Engineer: The target is a DUF1788 domain-containing protein from Bacilli.

Target sequence: MRDIAIRMDELKDKINDSKFLANKGLGNEVGFYIFDYDPKDELIVRNYVPNLKKFLERENSNFKVQIFDLYEIILLFFEQRGYLDKNFTMEGKKGSNDLFDKMRKALKIATNNDWIVRYIEEHLEKEAIVFIVGVGKAYPIIRSHVILNNLQTVVEDIPLVLFYPGTYENGKLQLFNKFTDDNYYRAFKITEN

Starting minibinder: NEILEVYKVFREVFKDDKLGRFFSINGLFDFLQILSDKSEKEIQELFKKEAKSEEQKEKVKKAVKLLLKNSDEIEDLFEKIAQ

Here is the predicted structure of the unmutated complex.
Amino acid sequence: MRDIAIRMDELKDKINDSKFLANKGLGNEVGFYIFDYDPKDELIVRNYVPNLKKFLERENSNFKVQIFDLYEIILLFFEQRGYLDKNFTMEGKKGSNDLFDKMRKALKIATNNDWIVRYIEEHLEKEAIVFIVGVGKAYPIIRSHVILNNLQTVVEDIPLVLFYPGTYENGKLQLFNKFTDDNYYRAFKITEN
Amino acid sequence: NEILEVYKVFREVFKDDKLGRFFSINGLFDFLQILSDKSEKEIQELFKKEAKSEEQKEKVKKAVKLLLKNSDEIEDLFEKIAQ
Repeated sequence: MRDIAIRMDELKDKINDSKFLANKGLGNEVGFYIFDYDPKDELIVRNYVPNLKKFLERENSNFKVQIFDLYEIILLFFEQRGYLDKNFTMEGKKGSNDLFDKMRKALKIATNNDWIVRYIEEHLEKEAIVFIVGVGKAYPIIRSHVILNNLQTVVEDIPLVLFYPGTYENGKLQLFNKFTDDNYYRAFKITEN
Repeated sequence: NEILEVYKVFREVFKDDKLGRFFSINGLFDFLQILSDKSEKEIQELFKKEAKSEEQKEKVKKAVKLLLKNSDEIEDLFEKIAQ
């Protein structure tokens, strides 16, 4: 991958393009976009994303950028219900697999009542660009294909950029450059490597 | 066990920052990926910024050593779960 600073600057220019903003996406398409990056650049990307939001909103008074961190949304669900300490204890006693299975069931992942999908829906603004972050931390509580499939139906009229620590090549995802998803995706790669 | 000790320290120290309020094996694996090009000293300096006392700084130093010592086991456990 090219230098992360160059790639992030290209991301900014593509989103801030008047054609992108006026047409709700690249080339008159509203779509699901992926900004993949080397996992080693995670902290650089995390620091950049809020600044990119501020820049885009300053340059474009009629659009907002909404940042949804999947991991923080998961934690919010359990924090509101008083389960964070119990989840930590359960992992130590019963192992991570049991914990993650129970967390997915409680969140109702990939059902009609998926709490994460509902949370994003309830907070979604009409004139917005959506940034999804926290994918690496949320895995494998939420797997990549669940993110793409479930959010696509919720945000079909709003551009969405998925910040992905890994590789998106030839319609395939590889998280952390380690975990290949065999599914093909129609998401657009927003910047080249 | 040593992995649980790392959980306990990191959860105490990082509860109010973006690196993580809840540490599970996925959080430890995430740290190993995003810090893979950093030396132990660099990792300790990064994490010590969140410590609120000299006692916590010593806990962080020890926890970073245990994280790196157990890195292969953490990755193996996570890879089994990720299947």

Analyst: All structures and binding outcomes here are computed predictions, not measurements.

Engineer: How does binding shift, if at all, with Lys18Ile + Phe23Gly + Ala82Val in the binder?

Analyst: Predicted binding falls sharply. Originally, binder loop residues Lys18 and Phe23 only graze the target, while Ala82 in helix 4 rests on target Tyr139 and Phe179. The candidate has no reliable pose, so the cause is unclear. The starting design remains the incumbent.

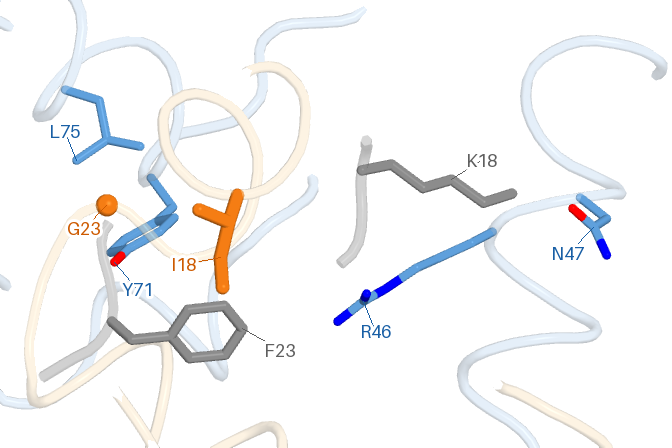
Phe23Gly and Lys18Ile, laid onto the starting pose near target Arg46, Asn47, Tyr71 and Leu75, with old side chains gray, new ones orange and target residues blue. The close-ups each come from a single predicted structure, whose polar contacts are dashed; the discussion ignores those that don't recur across predictions.

Engineer: Would you expect Gly27Gln to bind less well than the incumbent?

Analyst: No, I would expect better binding. Gly27, in helix 2, has no stable contact. Glutamine reaches target Tyr71 and hydrogen-bonds to the backbone of target Lys137, so its length and amide probably both help. The change is kept.

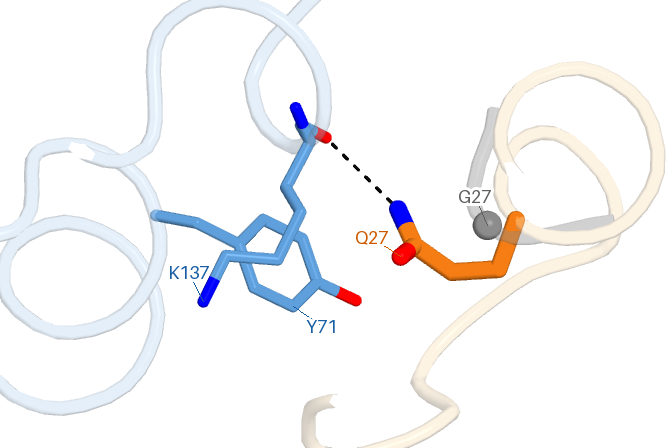
Gly27Gln with target Tyr71 and Lys137.

Engineer: Can I order Phe23Ser without losing binding?

Analyst: No, a large drop is predicted. In the incumbent, Phe23 nestles against target Leu75, Leu84, Asn87 and Met103. Serine only brushes target Phe88 and Glu91, apparently too small and polar for this largely hydrophobic patch.

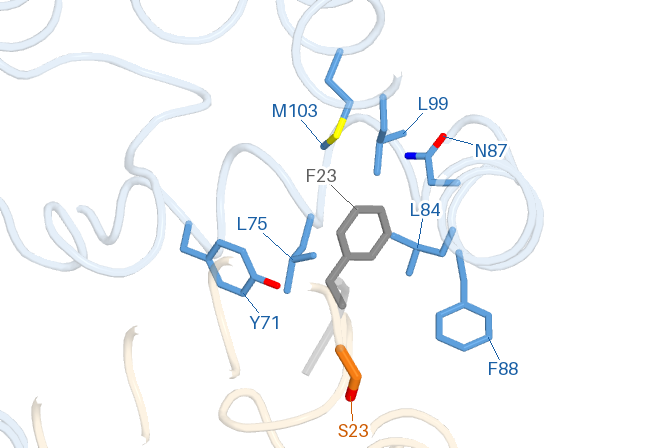
Phe23Ser with target Tyr71, Leu75, Leu84, Asn87 and Met103.

Engineer: What does Gln33Phe do?

Analyst: It shifts predicted binding far downward. Gln33, in helix 2, lies against target Phe176 and Lys178. Phenylalanine keeps both and adds target Pro39, so its contacts don't explain the loss. Touching more of the target need not help.

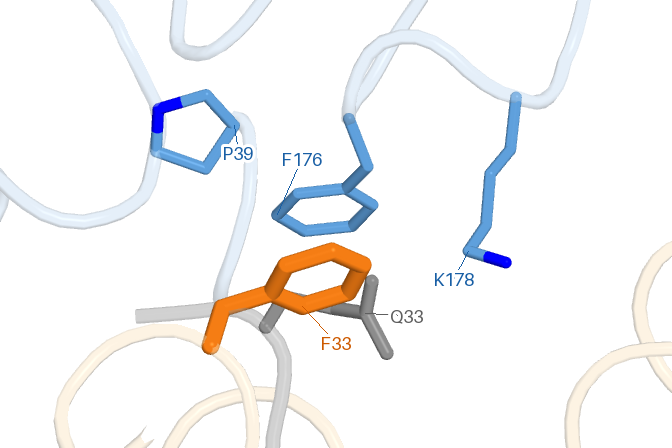
Gln33Phe with target Pro39, Phe176 and Lys178.

Engineer: Should I anticipate weaker binding from Phe22Val?

Analyst: No, stronger binding is anticipated. Either side chain at this loop position hardly meets target Tyr71. The benefit may be indirect, through the loop settling differently: binder Lys18 gains a backbone hydrogen bond to target Arg46. This becomes the incumbent.

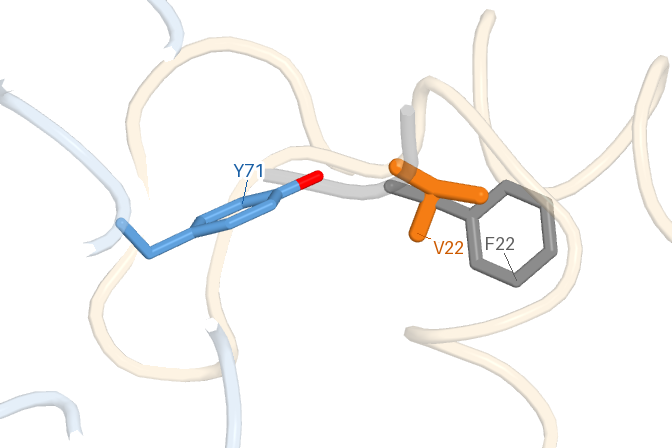
Phe22Val beside target Tyr71.

Engineer: Is Gln27Tyr safe to order?

Analyst: No, binding likely drops steeply. Tyrosine still touches target Tyr71 and Lys137 but loses glutamine's hydrogen bond to the Lys137 backbone. Binder Lys18 and Leu19 also lose their bonds to target Arg46, suggesting that the ring disturbs the neighboring loop.

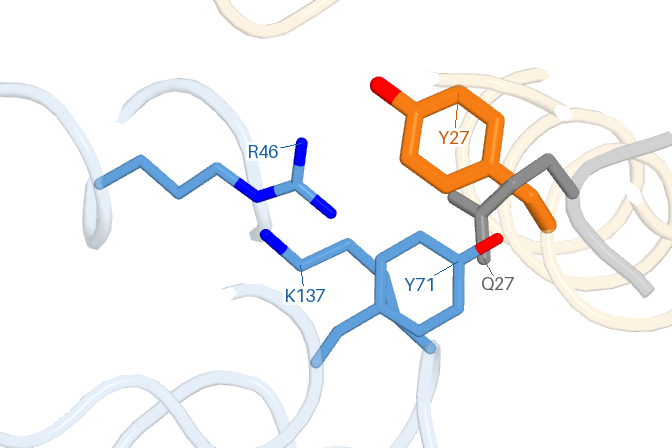
Gln27Tyr with target Arg46, Tyr71 and Lys137.

Engineer: Which way does binding move with Ile25Met + Asp37His + Glu75Leu?

Analyst: Far downward, in the prediction. Met25 in helix 2 retains the contacts with target Glu91, and His37 in a loop still meets target Lys40. Leucine removes helix 4's salt bridge from Glu75 to target Lys178, and binder Gln33 loses its hydrogen bond to that lysine. Losing both is a plausible cause, though no change is isolated.

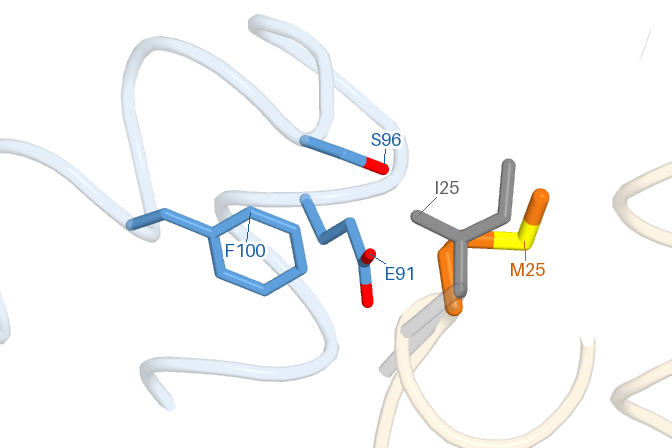
Ile25Met with target Glu91, Ser96 and Phe100.

Engineer: Would Leu4Ala + Phe23Val + Phe29Tyr bind less well than the incumbent?

Analyst: Yes, weaker binding is expected. Position 4, in helix 1, has no lasting contact either way. Val23 touches target Tyr71 instead of Leu75 and Leu84, while Tyr29 in helix 2 keeps target Phe176 and Phe179 but loses Tyr139. Shrinking Phe23 may again be costly, but the other changes could contribute.

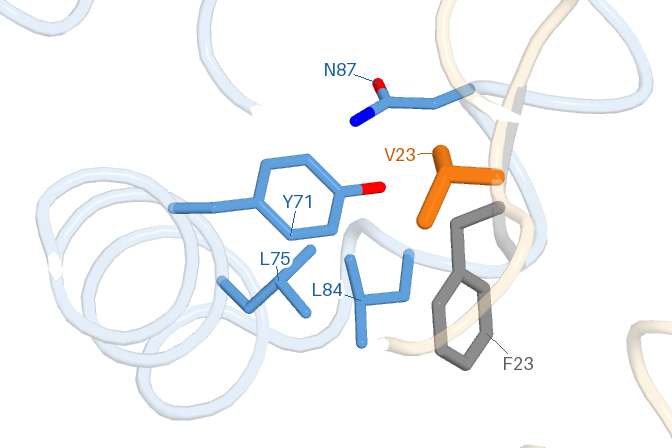
Phe23Val with target Tyr71, Leu75, Leu84 and Asn87.

Engineer: Can I order Tyr7Arg + Asp30Tyr + Leu35Phe without worrying about binding?

Analyst: Yes, predicted binding improves. In helix 1, Arg7 replaces tyrosine's hydrogen bond to target Glu91 with a salt bridge and also bonds to the backbone of target Phe88. In helix 2, Tyr30 trades aspartate's salt bridge with target Arg46 for hydrogen bonds to target Glu42 and Arg46, its ring lying against target Gly136, Lys137 and Phe176. Phe35 settles on target Leu43, which leucine scarcely reached. All three carry forward, with their separate contributions unknown.

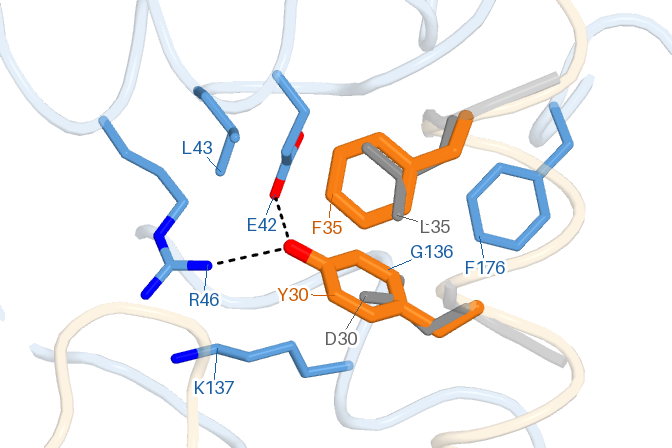
Asp30Tyr and Leu35Phe with target Glu42, Leu43, Arg46, Lys137 and Phe176.

Engineer: How does binding respond to Arg7Tyr + Gln27Gly + Ile34Val?

Analyst: The modelled shift is downward. Tyr7 gives up the salt bridge to target Glu91, and Gly27 loses target Tyr71 and Lys137. Val34, in helix 2, meets target Pro39 and Glu42 just as isoleucine does. The two reversions seem likelier causes, given glutamine's earlier gain on its own.

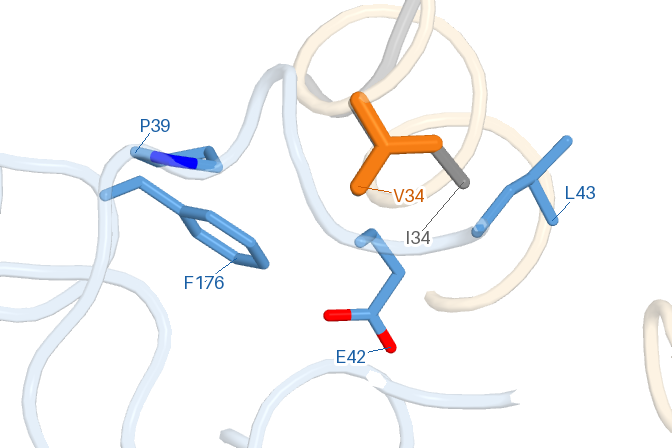
Ile34Val with target Pro39, Glu42, Leu43 and Phe176.

Engineer: Would you anticipate a loss with Ser24Asn + Asn26Ala + Gln27Leu?

Analyst: Yes, binding is predicted to weaken. Loop residue 24 exchanges its hydrogen bond to target Glu91 for contact with target Phe100. In helix 2, Ala26 loses asparagine's bonds to the backbone of target Lys137 and Tyr139, and Leu27 keeps glutamine's packing without its bond. Together, these losses suggest that packing is a poor substitute for hydrogen bonds here.

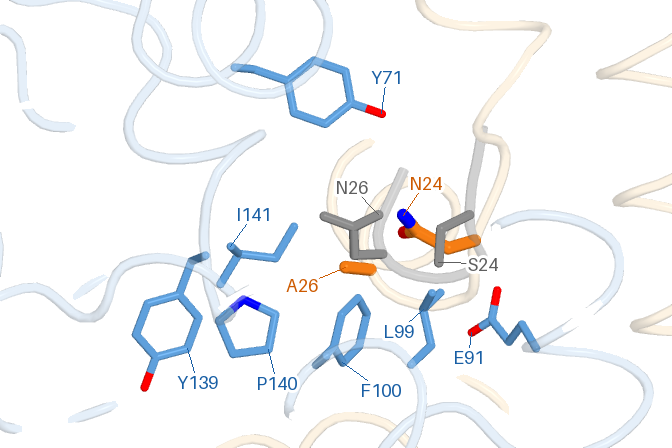
Asn26Ala and Ser24Asn with target Glu91, Phe100, Tyr139 and Pro140.

Engineer: Could I order Lys18Glu + Ser24Asp + Ile81Lys and keep binding?

Analyst: No, binding likely drops. Glu18 preserves the backbone bond to target Arg46. Asp24 bonds to target Tyr71 but puts a negative charge near target Glu91, serine's former partner. In helix 4, Lys81 abandons isoleucine's hydrophobic contacts with target Phe100 and Pro140, only skimming target Asn97. Repulsion, lost packing or both could be responsible.

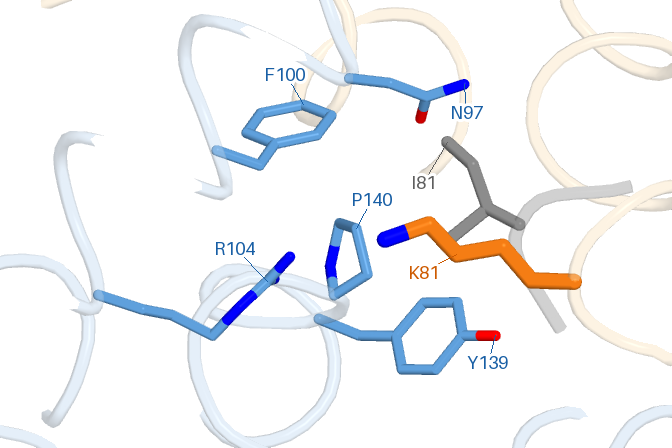
Ile81Lys with target Asn97, Phe100 and Pro140.

Engineer: Does Ala82Glu shift binding?

Analyst: Not appreciably, in the prediction. Glutamate keeps alanine's contact with target Phe179, adding a hydrogen bond to target Tyr139 and a salt bridge to target Arg143. The cost of shedding water may offset those bonds. The incumbent stays.

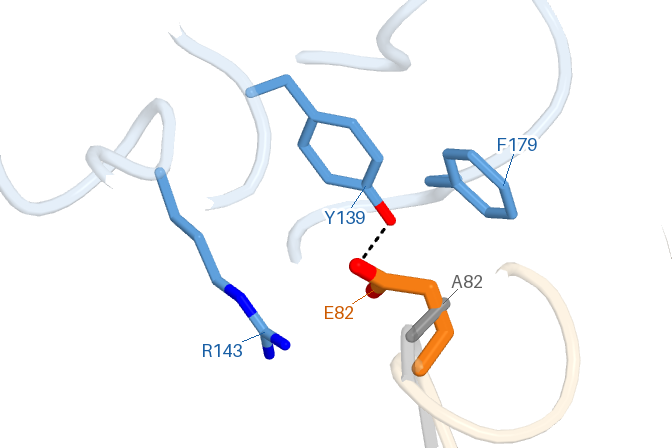
Ala82Glu with target Tyr139, Arg143 and Phe179.

Engineer: Would Asp17Ser bind less well?

Analyst: No, comparable binding is expected. Neither residue at this loop position holds a contact with the target, so the charge seems dispensable. The change isn't adopted.

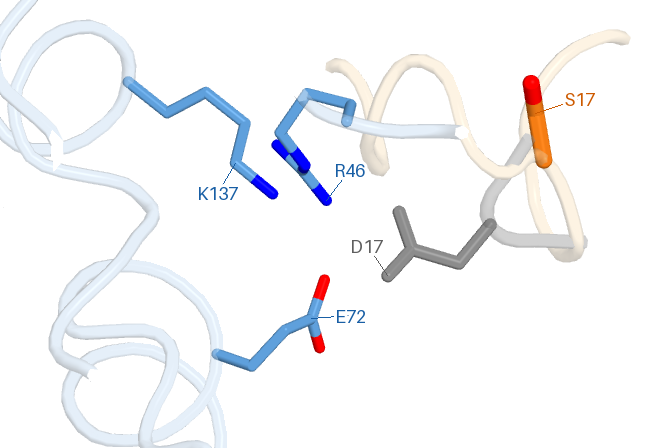
Asp17Ser with target Arg46, Glu72 and Lys137.

Engineer: Can I order Ala82Asn without a penalty?

Analyst: Yes, predicted binding holds steady. Asparagine stays on target Phe179 and adds a hydrogen bond to target Arg143. As with glutamate, the extra bond brings no evident gain, so alanine remains.

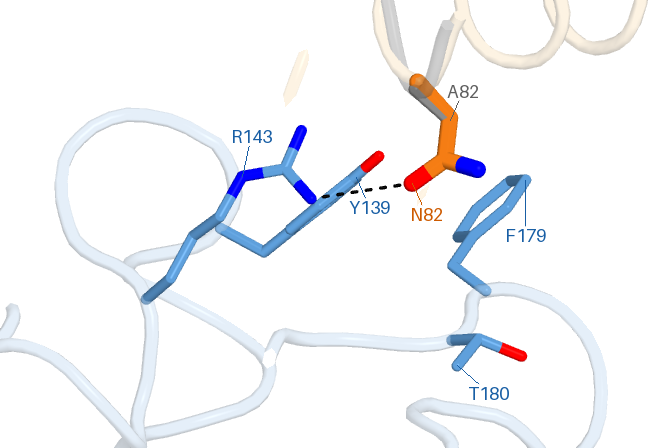
Ala82Asn with target Tyr139, Arg143 and Phe179.

Engineer: How does binding shift with Asp17Val?

Analyst: Computed binding stays about level. Valine, like aspartate and serine, finds no regular partner on the target, which probably explains the tolerance. Asp17 stays.

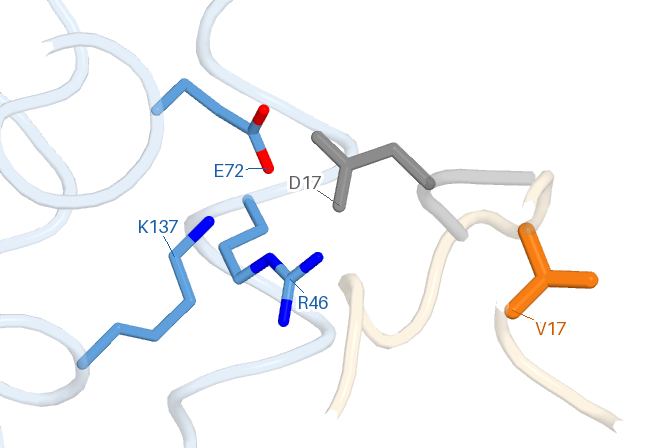
Asp17Val with target Arg46, Glu72 and Lys137.

Engineer: Should I expect weaker binding from Leu4Ile?

Analyst: No, I would expect similar binding. In the incumbent, Leu4 leans on target Phe88, whereas isoleucine just grazes target Gly92. That contact appears to matter little, and the incumbent stands.

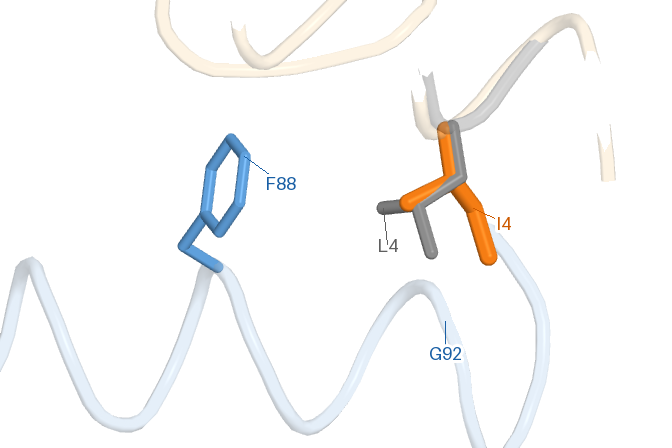
Leu4Ile with target Phe88 and Gly92.

Engineer: Which design comes out best overall?

Analyst: The one carrying Tyr7Arg + Phe22Val + Gly27Gln + Asp30Tyr + Leu35Phe. It has a confidently modelled interface and is predicted to bind far better than the start.

Final sequence: NEILEVRKVFREVFKDDKLGRVFSINQLFYFLQIFSDKSEKEIQELFKKEAKSEEQKEKVKKAVKLLLKNSDEIEDLFEKIAQ

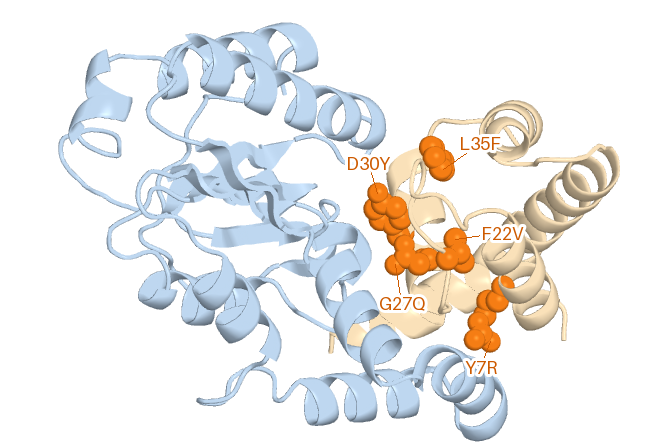
The final complex, with the target pale blue, the binder pale orange and side chains that differ from the start as orange spheres.

Engineer: What does this target want from a binder?

Analyst: The predictions favor hydrophobic anchors surrounded by well-placed polar groups. The clearest evidence, from single changes, supports a large aromatic at binder position 23 against target Leu75 and Leu84, glutamine at 27 bonding to the target Lys137 backbone, glutamine over phenylalanine at 33, and valine over phenylalanine at 22.

Grouped changes give less certain support to Arg7 and Ser24 at target Glu91, Asn26 along the target backbone, Tyr30 between target Glu42 and Arg46, and Glu75 opposite target Lys178. The same goes for the hydrophobic contacts of Phe35 on target Leu43, Phe29 on target Tyr139, Phe176 and Phe179, and Ile81 on target Phe100 and Pro140. Binder Phe78 also rests on that last patch, though it is never varied.

The predictions argue against shrinking binder residue 23 or placing aromatic rings at 27 or 33, and more tentatively against a negative charge at 24 or lysine at 81. Positions 4, 17 and 82 tolerate the single changes tried, with no predicted gain.